# A nanobody against a PTS EIIA domain, swap by swap

Our starting design was a nanobody lying across a PTS EIIA type-2 domain-containing protein from Lactobacillaceae, with CDR2 supplying much of the interface.

The target: MHSFALSFNYHQLKEFMQMAIINENLIRLDADLATQEAVFQELSKMAYLNNRVTNQQVIVTGLKMREAETTTGFGNGIAIPHTKNKAVKKPTVIVLRNKQLINWHSLDGKPVNTIISLLVPVDRGDTHLRMLAKLSRQMMHHEFTDTLKFDDQQQILTTISAVLQEGQK

The starting nanobody: QVKLQESGGGLVQPGGSLRLSCASSVPNSFFLEMGWYRQAPGKQRELVAGIYFSIVTTYADSVKGRFTISRDDAKNTVFLQMNSLTTEDTAVYYCNATFLGPSRGREYWGQGTQVTVSS

Numbering runs sequentially along each chain, without an antibody scheme. In CDR2, Phe53 sat among target Ile80, Leu118, Leu135, Ser136 and Met139, while Tyr52, Val56 and Thr58 followed the target helix around Ala133. Binder Glu33, Asp61 and Lys64 formed salt bridges with target Arg137, Arg130 and Asp126, respectively. CDR3 reached target Phe74 and Met140.

Each mutant was compared with the template, the best design so far. All structures, gains, losses and neutral results were computed, not measured.

## Methionine in place of Glu33

Methionine in place of Glu33, in CDR1, left predicted binding essentially unchanged. It lost the salt bridge to target Arg137 but still lay against that residue and reached Met140, so packing may have offset the lost charge pair. Glu33 stayed.

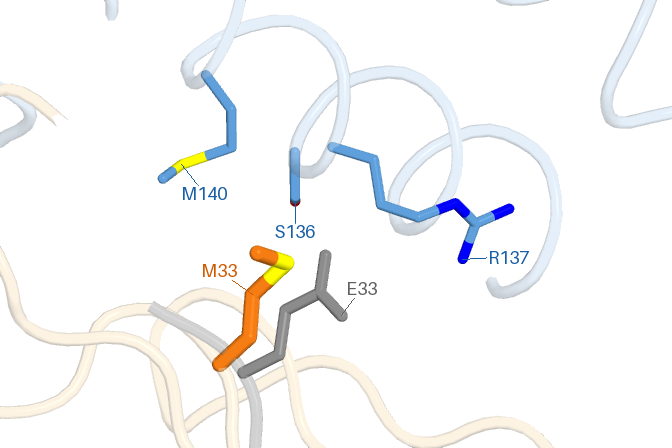
Methionine (new, orange) in place of Glu33 (old, gray), with target Ser136, Arg137 and Met140 (blue). Only one of the repeated predictions is pictured each time, with dashes for its possible hydrogen bonds; the description keeps to bonds found in a majority of the models.

## Methionine in place of Thr58

With methionine in place of Thr58, in CDR2, the mutant scored about level with the template. The longer side chain kept target Arg130 and exchanged Leu129 for Ala133, apparently an even trade. Thr58 remained.

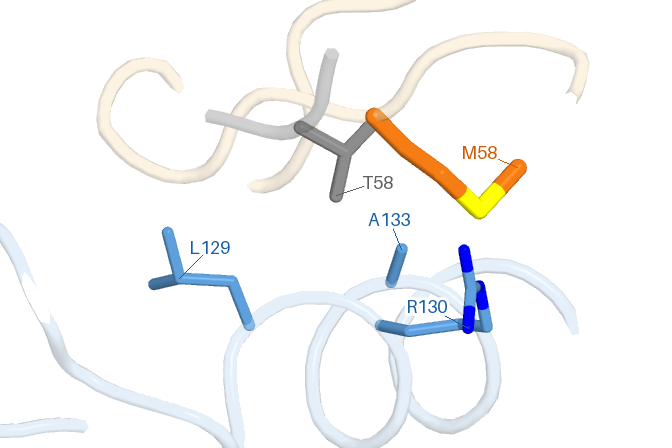
Methionine in place of Thr58, with target Leu129, Arg130 and Ala133.

## Tryptophan in place of Tyr52

Tryptophan in place of Tyr52 reduced predicted binding. Tyrosine had rested on target Ala133 and Ser136, whereas this mutant could not be placed reliably. Perhaps the larger ring fitted poorly against the helix.

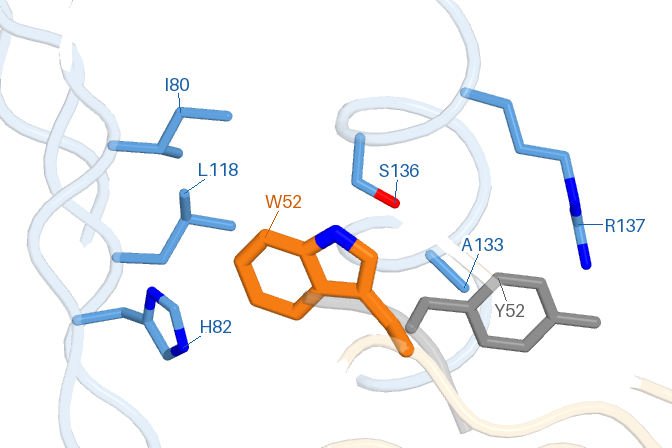
Tryptophan in place of Tyr52, with target residues including Ala133, Ser136 and Arg137.

## Leucine in place of Phe53, phenylalanine in place of Leu100, glycine in place of Ser103

Predicted affinity rose with these swaps in CDR2 and CDR3. Leu53 kept target Ile80, Ser136 and the backbone hydrogen bond to His82. Phe100 spread from target Phe74 onto Thr72, Gly73 and Ile80, while Gly103 only grazed Met140. An aromatic ring beside Phe74 plausibly helped, though no swap was tested alone. This mutant became the template.

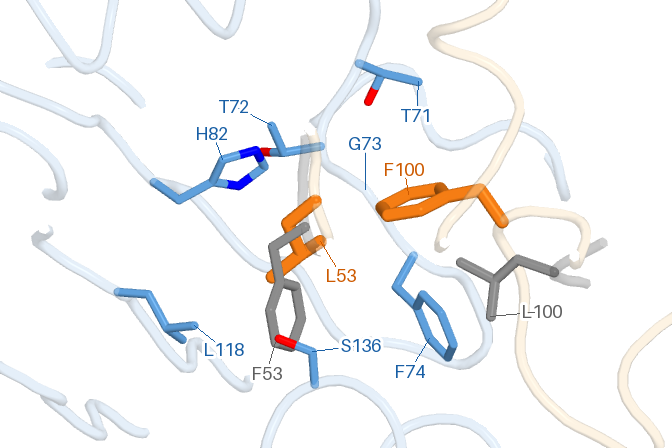
Leucine in place of Phe53 and phenylalanine in place of Leu100, with target residues including Phe74, His82 and Ser136.

## Phenylalanine in place of Tyr52

The predicted effect of phenylalanine in place of Tyr52 was neutral. Either ring lay against target Ala133 and Arg137, suggesting that the hydroxyl contributed little. The template kept tyrosine.

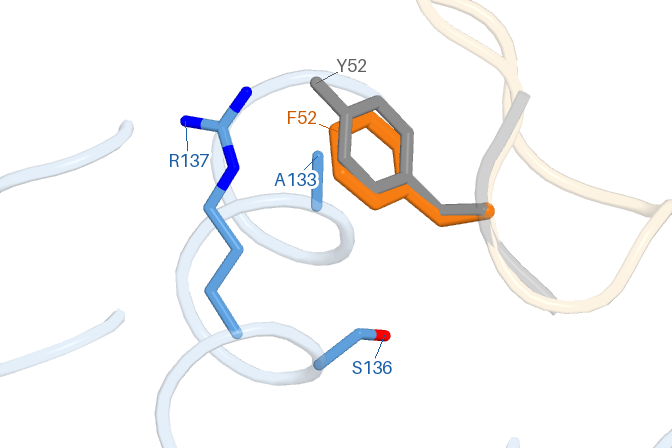
Phenylalanine in place of Tyr52, with target Ala133, Ser136 and Arg137.

## Leucine in place of Gly101

Leucine in place of Gly101, in CDR3, was predicted to destabilize the complex. A glancing contact with target Phe74 became an equally faint one with Met140. Meanwhile, binder Phe100 lost target Thr72, and binder Pro102 lost Phe74. Glycine may have allowed a loop shape that leucine disfavored.

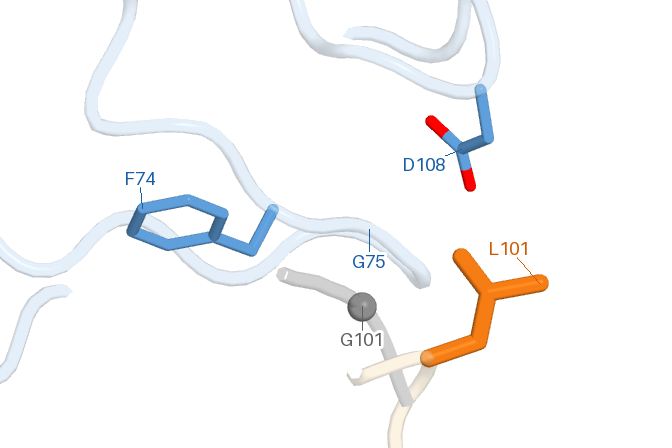
Leucine in place of Gly101, with target Phe74, Gly75 and Asp108.

## Proline in place of Gly105

Proline in place of Gly105, further along CDR3, improved predicted binding. Glycine had made no lasting contact, but proline settled against target Met140. Binder Phe30 gained target Leu107, and binder Leu32 shifted from Met140 to Met139. The ring probably added nonpolar packing and may have stiffened the loop. Pro105 joined the template.

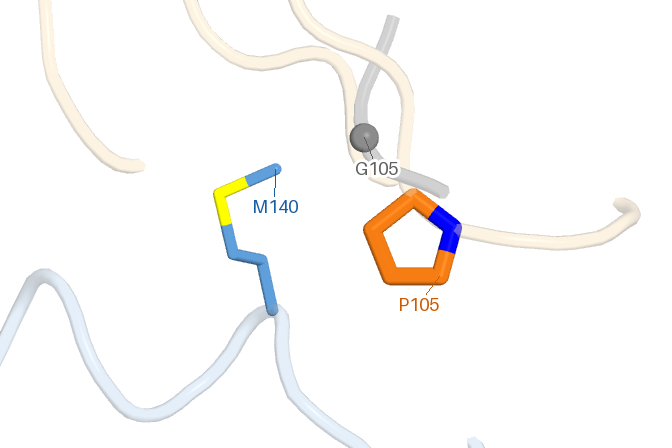
Proline in place of Gly105, with target Met140.

## Glycine in place of Phe30, phenylalanine in place of Tyr52

This pair of swaps scored far below the template. In CDR1, Gly30 merely brushed target Leu107, where the ring had packed. Phe52 kept target Ala133 and Arg137 but lost Ser136. Since Phe52 alone had been neutral in the previous template, removing the Phe30 ring was the likelier cause.

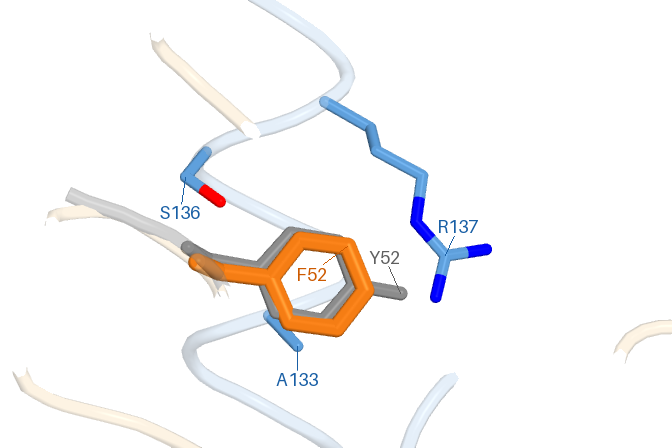
Phenylalanine in place of Tyr52, with target Ala133, Ser136 and Arg137.

## Alanine in place of Leu32, tyrosine in place of Leu53, proline in place of Phe100

The predicted effect of these swaps, one in each CDR, was strongly negative. Leu32 and Phe100 had both covered target Phe74 and Met139, and Leu53 had met Ile80 and Leu118. No dependable pose emerged, so lost nonpolar packing was only a possible explanation.

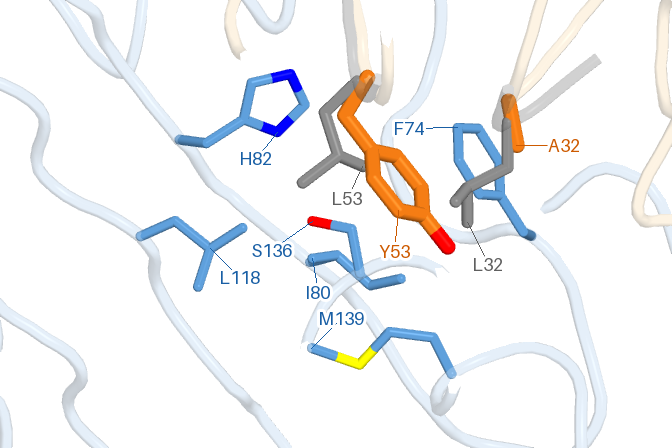
Tyrosine in place of Leu53 and alanine in place of Leu32, with target residues including Phe74, Ile80 and Met139.

## Tyrosine in place of Phe30, leucine in place of Phe31, tryptophan in place of Thr58

Predicted affinity fell sharply with this combination. Phe30 had leaned on target Leu107 and Thr58 on Leu129 and Arg130, while Phe31 had no regular partner. Tryptophan might have crowded the helix, or CDR1 might have changed shape, but the mutant's position was too uncertain to tell.

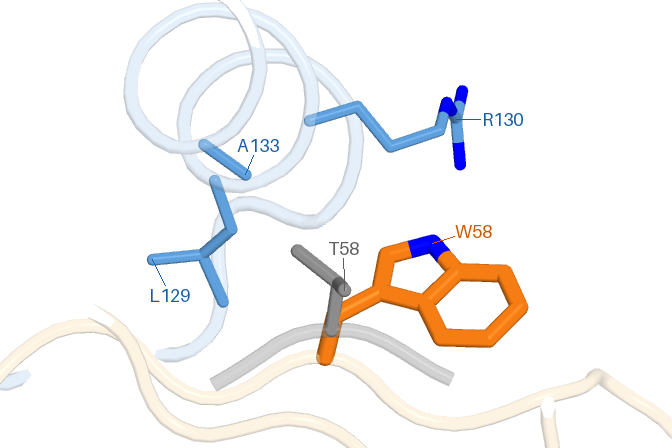
Tryptophan in place of Thr58, with target Leu129, Arg130 and Ala133.

## Alanine in place of Ser29, lysine in place of Tyr52, valine in place of Ile55

Together, these swaps greatly reduced predicted binding. Ser29 had touched target Thr70, Tyr52 the helix, and Ile55 the strands bearing His82 and Val120. The mutant found no convincing placement. Lysine near target Arg137 could have been repelled, although the swaps' effects could not be separated.

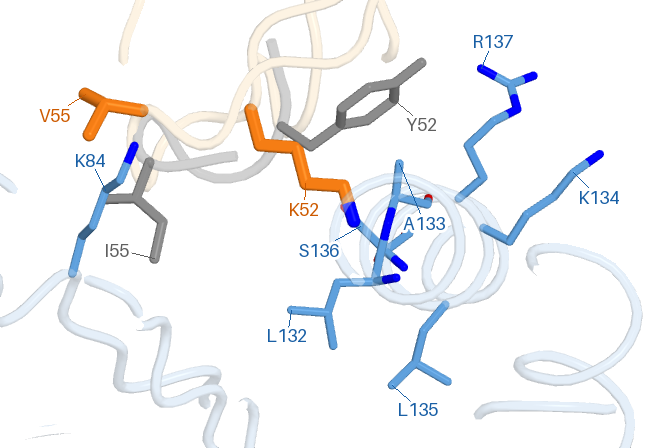
Valine in place of Ile55 and lysine in place of Tyr52, laid onto the template's pose, with target residues including Lys84, Ala133 and Arg137.

## Leucine in place of Ile55, Thr98 and Phe100

With leucine at all three positions, the mutant scored below the template. Leu55 kept target His82, Thr83 and Lys84 but lost Val120. In CDR3, Leu98 and Leu100 retained their predecessors' partners, including target Met140. Side-chain shape may therefore have mattered beyond hydrophobicity, though no single swap could be blamed.

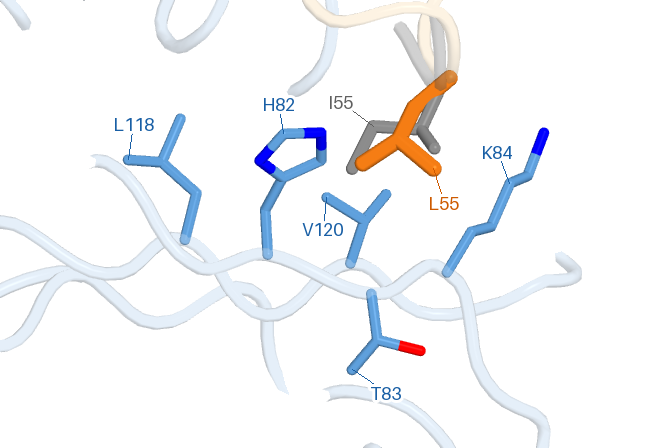
Leucine in place of Ile55, with target His82, Thr83, Lys84, Leu118 and Val120.

## Valine in place of Ser29, phenylalanine in place of Tyr52

These swaps were predicted to destabilize the complex severely. Ser29 had met target Thr70, whereas Val29 only skimmed Leu107. Phe52 kept tyrosine's contacts, which pointed toward valine as the problem. Elsewhere, binder Thr98 lost target Met140, and binder Glu107 lost a salt bridge to Arg137.

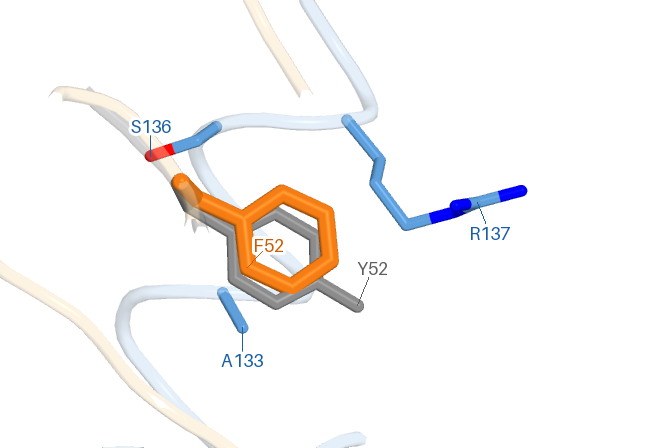
Phenylalanine in place of Tyr52, with target Ala133, Ser136 and Arg137.

## Phenylalanine in place of Tyr52, isoleucine in place of Val56

This CDR2 pair had a positive predicted effect. Val56 had rested only on target Leu129, while isoleucine, one carbon larger, also reached Val120 and Leu132. Phe52 kept only target Ala133. Given that swap's earlier neutrality, fuller hydrophobic packing by Ile56 seemed the likelier explanation, although it was never tested alone. Both entered the template.

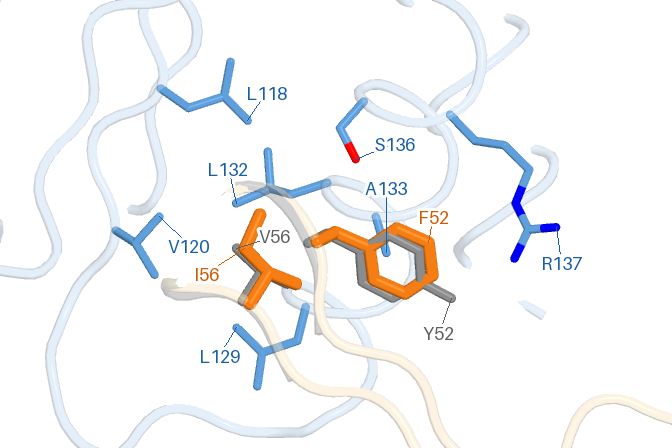
Isoleucine in place of Val56 and phenylalanine in place of Tyr52, with target residues including Val120, Leu129, Leu132 and Ala133.

## Aspartate in place of Glu107

With aspartate in place of Glu107, in CDR3, predicted affinity fell steeply. Neither residue held a persistent target contact here. Binder Leu32 lost target Ser136 and binder Leu53 lost Phe74, but the contacts did not explain so large a fall.

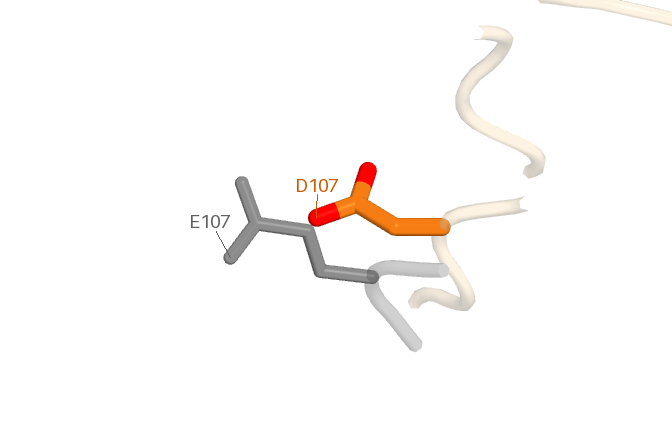
Aspartate in place of Glu107, with no target residue close enough to draw.

## Asparagine in place of Leu53

Asparagine in place of Leu53 scored far below the template. It made hydrogen bonds to target Arg66 and His82 but gave up packing against Phe74, Ile80 and Ser136. The polar bonds apparently could not make up for uncovering that largely nonpolar surface.

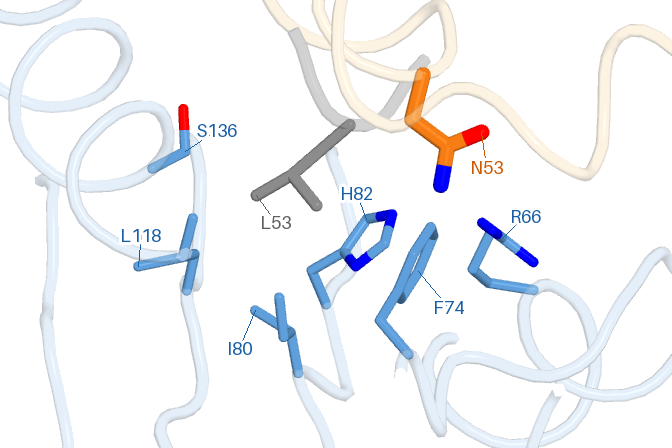
Asparagine in place of Leu53, with target residues including Arg66, Phe74, Ile80 and His82.

## The resulting design and what the predictions favored

The best design carried Phe52, Leu53, Ile56, Phe100, Gly103 and Pro105. Its predicted binding was far better than the starting design's, and its interface was modelled with confidence.

Its sequence: QVKLQESGGGLVQPGGSLRLSCASSVPNSFFLEMGWYRQAPGKQRELVAGIFLSIITTYADSVKGRFTISRDDAKNTVFLQMNSLTTEDTAVYYCNATFFGPGRPREYWGQGTQVTVSS

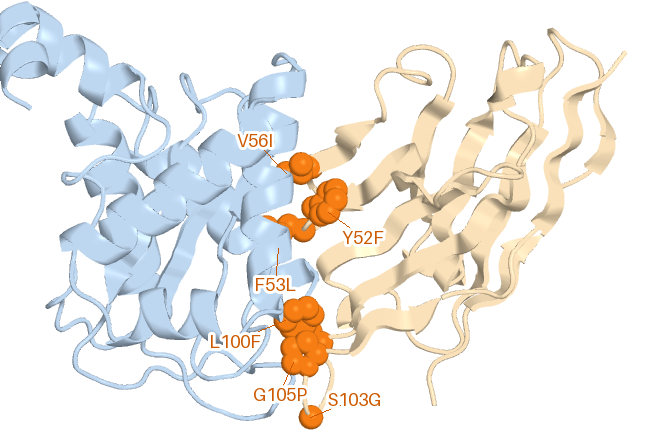
The final complex, with the target pale blue, the binder pale orange and side chains that differ from the start as orange spheres.

So what did this target want? The predictions favored closely fitted nonpolar side chains. In CDR2, that meant phenylalanine or tyrosine at 52 over target Ala133, leucine at 53 beside Ile80 and His82, and isoleucines at 55 and 56 around Val120. Binder Leu32, Phe100 and Pro105 covered the target patch of Phe74, Met139 and Met140. CDR1 appeared to prefer a small serine at 29 and a ring at 30. Binder Glu33, Asp61 and Lys64 supplied salt bridges, although Glu33 was replaceable.

The predictions argued against tryptophan at 52, polar asparagine at 53, leucine in place of the flexible Gly101, and shortening Glu107. With less certainty, since these came in combinations, they also disfavored lysine at 52, tryptophan at 58, and trimming the hydrophobic side chains at 30, 32 and 100.